Scientist: The target is the phosphoenolpyruvate-dependent sugar phosphotransferase system EIIA 2 from Lactobacillaceae.

Target sequence: MTVVEEALDPNAIVVNSSAKSKDEVLKELIHQLALAGKVSDEAGFLKDVYVRESEGVTGIGNGVSIPHGRSVSVSEPAVAIATLTTPVEWESLDDEKISIVILFAVTDSTEGAQDHLKMLSEFAKKLGDDDVLDSLKAAQSVHEVIAAFE

Starting minibinder: MKELYESLMSQDLSDEFKRFLRKVYKEYLREVEEFKDKSGSDEEFQRRKKFFTAAMEMLVLDALKFQKKKAERERNN

All structures and binding outcomes here are computed rather than measured.

In the first round, does changing the binder's Phe20 to Ile and Phe51 to Glu enhance binding?

Colleague: No, predicted binding falls sharply, so the starting design remains the baseline. There, Phe20 rests on the target's Ala113, Gln114 and Leu117, and Phe51 sits among its Ile60, Asn62, Val64, Ala124, Leu127 and Gly128. The variant cannot be placed reliably on the target. Burying a charge in that largely nonpolar pocket is probably costly, though either change could contribute.

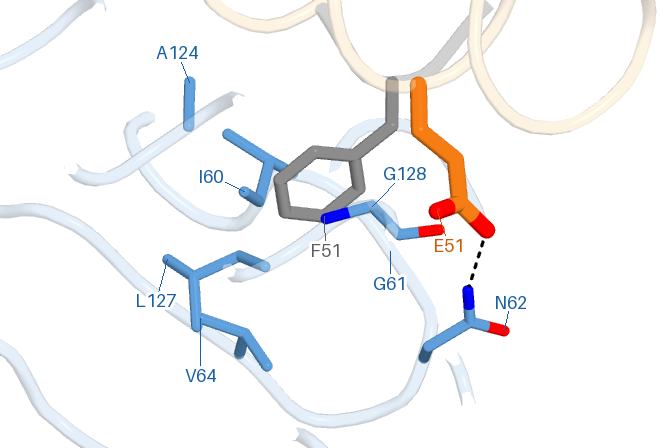
Binder Phe51 to Glu, with the old side chain gray, the new one orange, and target residues including Ile60, Val64, Ala124 and Leu127 blue. In every panel, a dashed line is a polar contact in that particular model; a bond that most other predictions lack is treated as absent in the text.

Scientist: What is the verdict on binder Glu27 to Arg?

Colleague: Beneficial in the prediction, and it becomes the baseline. Glu27, on the binder's second helix, sits near the target's Glu122, where like charges repel. Arginine forms a salt bridge there instead, hydrogen bonds to target Ser121 and lies against Leu117. Turning repulsion into attraction likely explains much of the gain.

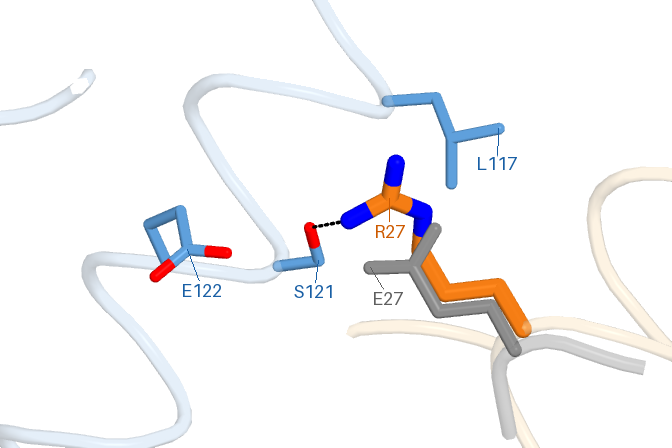
Binder Glu27 to Arg, with target Leu117, Ser121 and Glu122.

Scientist: Is the variant with Phe52 to Leu predicted to be the better binder?

Colleague: No, it is predicted worse, so Phe52 stays. From the binder's third helix, its ring covers the target's Ser121, Ala124 and Lys125. Leucine only grazes Ser121 and Ala124, and seems too small to cover this helical surface. A new salt bridge between binder Glu34 and target Lys125 does not make up the difference.

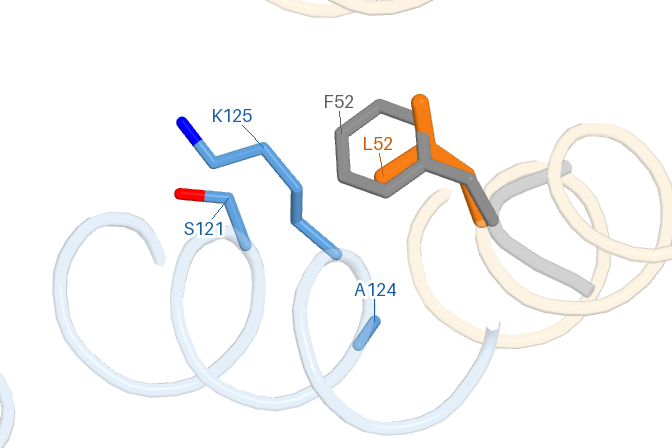
Binder Phe52 to Leu, with target Ser121, Ala124 and Lys125.

Scientist: Tell me whether the binder gains or loses affinity with Arg27 to His and Phe35 to Tyr.

Colleague: It loses a great deal of predicted affinity, and neither change is kept. Histidine still hydrogen bonds to target Ser121, but it is shorter and mostly uncharged, and the contacts with Glu122 and Leu117 disappear. Tyr35 only skims target Ala124 and Lys125, whereas phenylalanine rests against Lys125. The lost salt bridge is a plausible cause, but this round cannot separate the changes.

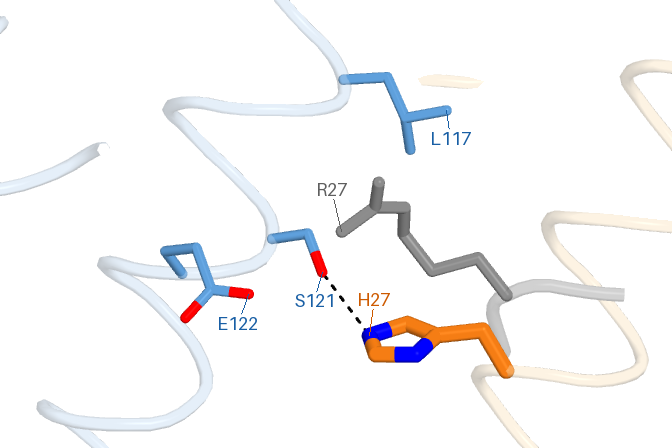
Binder Arg27 to His, with target Leu117, Ser121 and Glu122.

Scientist: Does binder Phe35 to Met enhance binding?

Colleague: No, predicted binding is about the same, and the baseline stands. Methionine gives up the ring's contact with target Lys125 and finds no lasting replacement, which suggests that this contact contributes little.

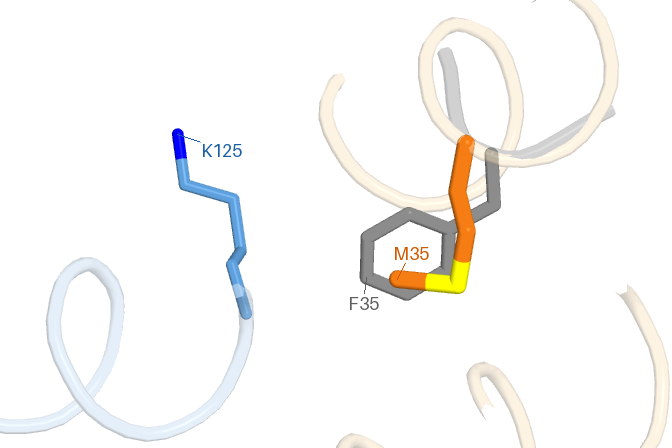
Binder Phe35 to Met, with target Lys125.

Scientist: Your verdict on binder Phe20 to Met?

Colleague: Detrimental, as modelled, so Phe20 stays. Its ring, on the second helix, spans the target's Ala113, Gln114 and Leu117, while methionine holds only Leu117. Binder Arg27 also slips off that leucine. A broad, rigid ring probably covers this patch better than a flexible chain.

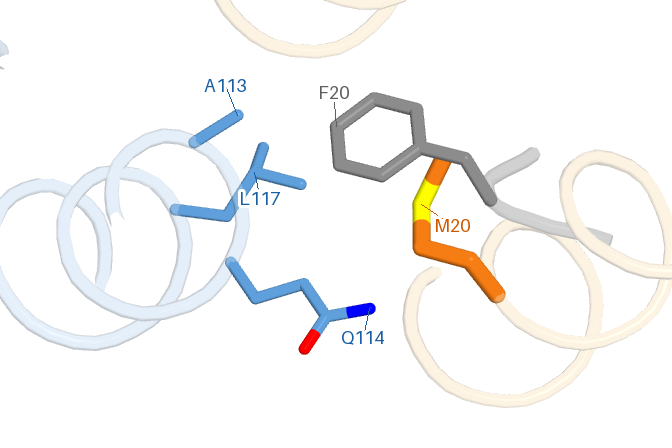
Binder Phe20 to Met, with target Ala113, Gln114 and Leu117.

Scientist: Is Gln67 to Phe predicted to make a better binder?

Colleague: Yes, it is predicted far better, and it joins Arg27 in the baseline. Gln67, on the third helix, has no stable partner on the target, whereas phenylalanine settles against target Thr110 and Ala113. Binder Phe66 also gains contact with Thr110. Burying these small side chains and their methyl groups apparently outweighs losing binder Asp62's hydrogen bond to target His68 and binder Lys69's salt bridge to target Glu55.

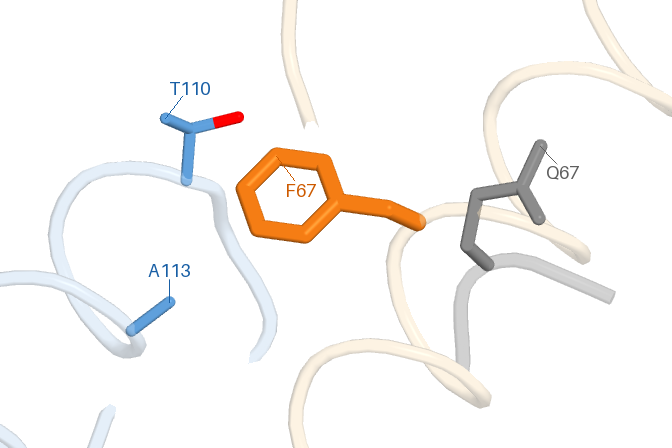
Binder Gln67 to Phe, with target Thr110 and Ala113.

Scientist: Does the binder gain or lose affinity with Glu31 to Ile and Phe35 to Ile?

Colleague: It gains predicted affinity, and both changes enter the baseline. Glu31, on the second helix, pairs with target Lys125 but also lies near the negative Glu122. Ile31 gives up both the attraction and the repulsion, and fits against target Ser121 and Lys125. Binder Glu34 now bridges to that lysine, which Ile35 only brushes, and binder Arg27 nestles against target Lys118 and Ser121. Binder Arg48 loses its salt bridge to target Asp129. Relief of repulsion may drive the gain, but neither change can be credited alone.

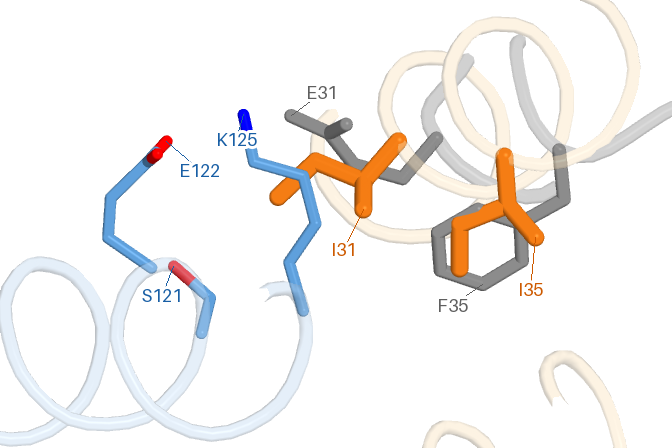
Binder Glu31 to Ile and Phe35 to Ile, with target Ser121, Glu122 and Lys125.

Scientist: Does binder Lys23 to Phe improve binding?

Colleague: No, computed binding is essentially unaltered, so Lys23 stays. Either side chain makes only glancing contact with target Gln114 and Leu117. An aromatic ring seems to add little where it cannot settle onto the surface.

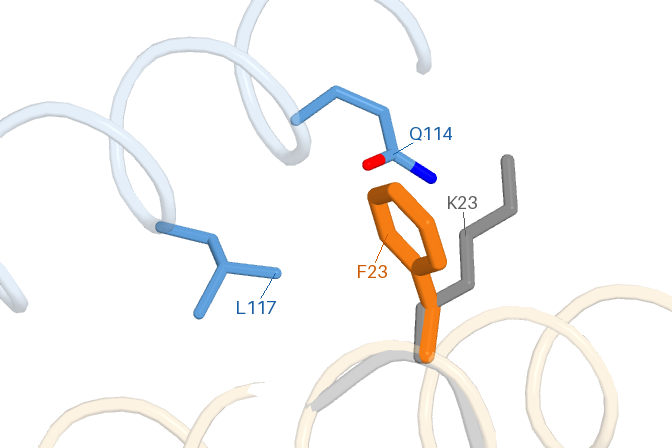
Binder Lys23 to Phe, with target Gln114 and Leu117.

Scientist: And the verdict on binder Val24 to Ala?

Colleague: Neutral in the prediction, and the baseline keeps valine. Alanine still reaches target Leu117 from the second helix, so valine's extra bulk appears dispensable.

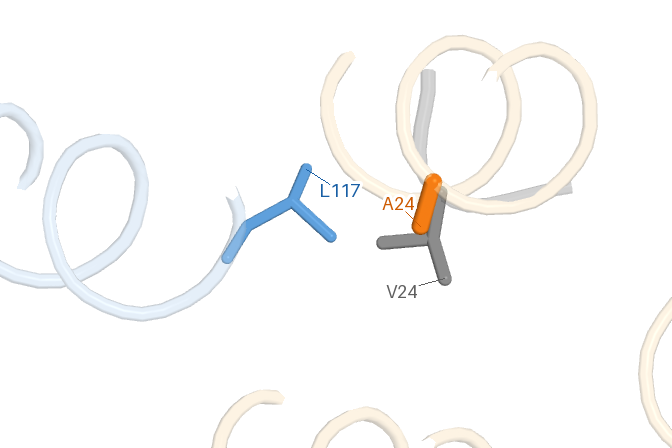
Binder Val24 to Ala, with target Leu117.

Scientist: Is the binder expected to be better with Phe20 to Leu and Arg48 to Lys?

Colleague: No, it is predicted worse, and both are set aside. Leu20 meets the same target residues as the ring: Ala113, Gln114 and Leu117. Arg48, on the third helix, lies along target Gly128 and Asp129, which lysine hardly reaches. Binder Phe51 also loses contact with target Val64. Looser packing around position 48 or the smaller surface of leucine could be responsible.

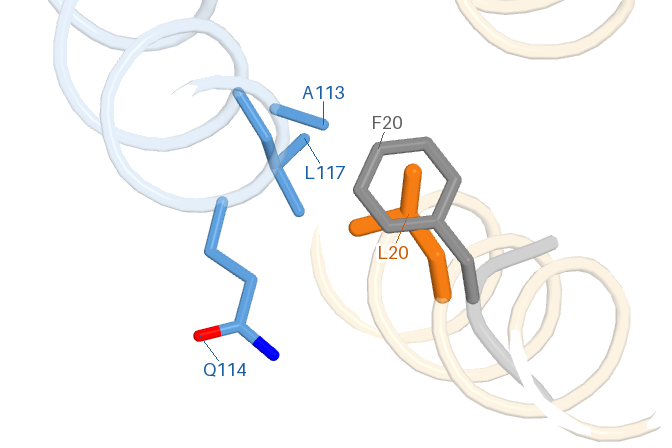
Binder Phe20 to Leu, with target Ala113, Gln114 and Leu117.

Scientist: Tell me whether affinity rises or falls with binder Val24 to Ile and Ile31 to Pro.

Colleague: Predicted affinity falls, so the baseline holds. Ile24 keeps the contact with target Leu117. Pro31 retains target Lys125 but loses Ser121, and binder Arg27 loses its salt bridge to target Glu122. Proline lacks the backbone hydrogen that a helix uses for bonding, so it may distort the turn carrying Arg27, although its effect is not isolated here.

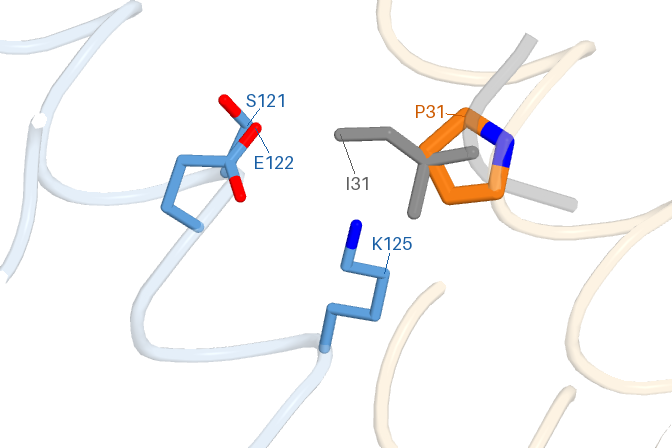
Binder Ile31 to Pro, with target Ser121, Glu122 and Lys125.

Scientist: Do Met9 to Glu and Arg47 to Lys in the binder enhance binding?

Colleague: No, modelled binding stays much the same, and neither is adopted. Position 9, on the first helix, makes no persistent target contact with either side chain. Lys47, on the third, preserves arginine's salt bridge to target Asp130, so either positive residue seems to serve.

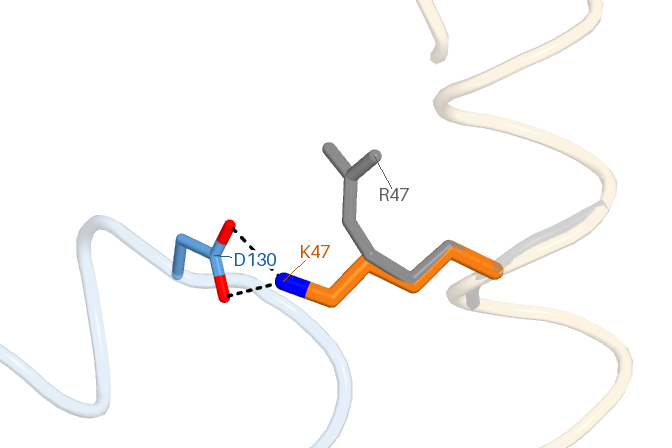
Binder Arg47 to Lys, with target Asp130.

Scientist: What is the verdict on binder Glu6 to Asp together with Arg47 to Lys?

Colleague: Predicted neutral, leaving the baseline as it is. Neither acid at position 6 engages the target from the first helix, and lysine again pairs with target Asp130.

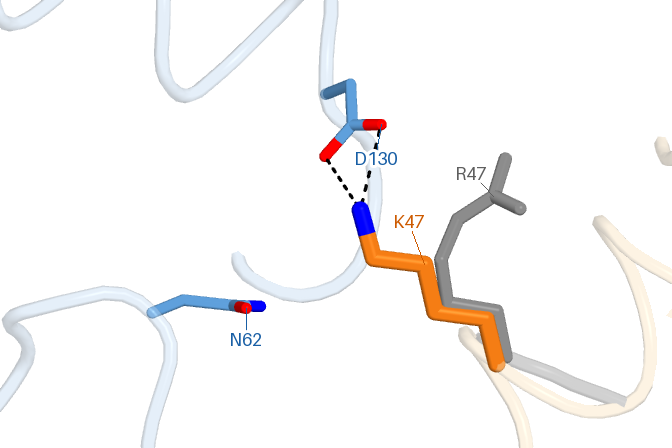
Binder Arg47 to Lys, with target Asn62 and Asp130.

Scientist: Is the variant with Phe20 to Thr and Met58 to His predicted to be the better binder?

Colleague: No, it is predicted far worse and is dropped. Thr20 hydrogen bonds to target Gln114 but gives up the ring's broad coverage. Met58, on the third helix, tucks against the target's loop residues Val57, Thr58, Ile60 and Ile66. Histidine trades that fit for a hydrogen bond to the Val57 backbone and contact with target Leu93. The new hydrogen bonds apparently cannot repay the nonpolar contact lost across both sites.

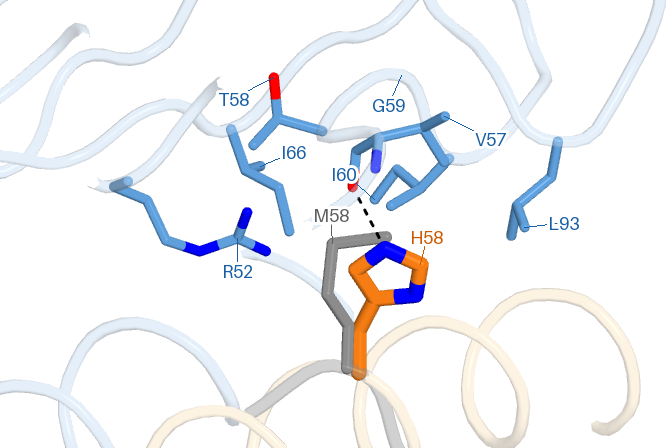
Binder Met58 to His, with target residues including Val57, Thr58, Ile60, Ile66 and Leu93.

Scientist: Does the binder gain or lose affinity with Met58 to Trp and Phe67 to Leu?

Colleague: It loses predicted affinity by a wide margin, and neither change is kept. Tryptophan retains methionine's partners and adds target Leu93, but binder Phe51 loses target Gly61, Asn62 and Val64, perhaps because the bulky ring pushes the helix away from the loop. Meanwhile, Leu67 no longer holds target Thr110 and Ala113. Crowding at one site and lost coverage at the other could both matter.

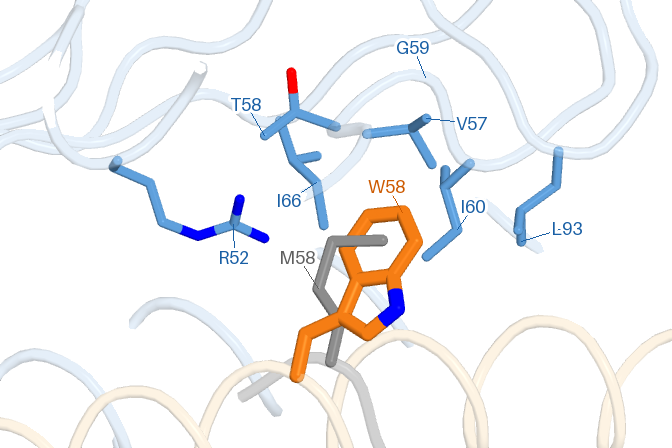
Binder Met58 to Trp, with target residues including Val57, Thr58, Ile60, Ile66 and Leu93.

Scientist: Which design ranks best overall?

Colleague: The binder carrying Glu27 to Arg, Glu31 to Ile, Phe35 to Ile and Gln67 to Phe. It is predicted to bind far better than the start, with a confidently modelled interface.

Its sequence is: MKELYESLMSQDLSDEFKRFLRKVYKRYLRIVEEIKDKSGSDEEFQRRKKFFTAAMEMLVLDALKFFKKKAERERNN

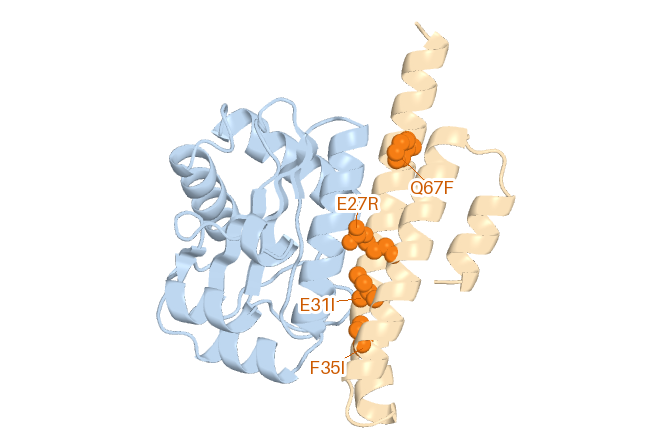
The whole final complex, with the target pale blue, the binder pale orange and the side chains that differ from the start as orange spheres.

Scientist: So what does this target want from a binder?

Colleague: The predictions favor broad nonpolar coverage from the binder's second and third helices. Phenylalanine suits binder position 67 over target Thr110 and Ala113, position 20 over target Ala113, Gln114 and Leu117, and position 52 over target Ser121 and Ala124. Single changes support each of these. Binder Phe51 and Met58 fill the region around target Ile60, though the evidence for them comes from paired changes. Binder Leu59 against target Leu120, and binder Asp62 paired with target Arg52, also belong to the modelled interface but are never varied.

They also favor matched charges: binder Arg27 facing target Glu122, and arginine or lysine at binder position 47 facing target Asp130. Isoleucines at binder positions 31 and 35 do well together, with binder Glu34 pairing with target Lys125. Binder positions 6, 9, 23 and 24 appear more tolerant.

The predictions argue against negative charge near target Glu122 and against smaller side chains at binder positions 20 and 52. Less certainly, because these changes come in pairs, they disfavor a binder with a buried charge at 51, histidine at 27, proline at 31, lysine at 48, leucine at 67, or a polar or oversized ring at 58.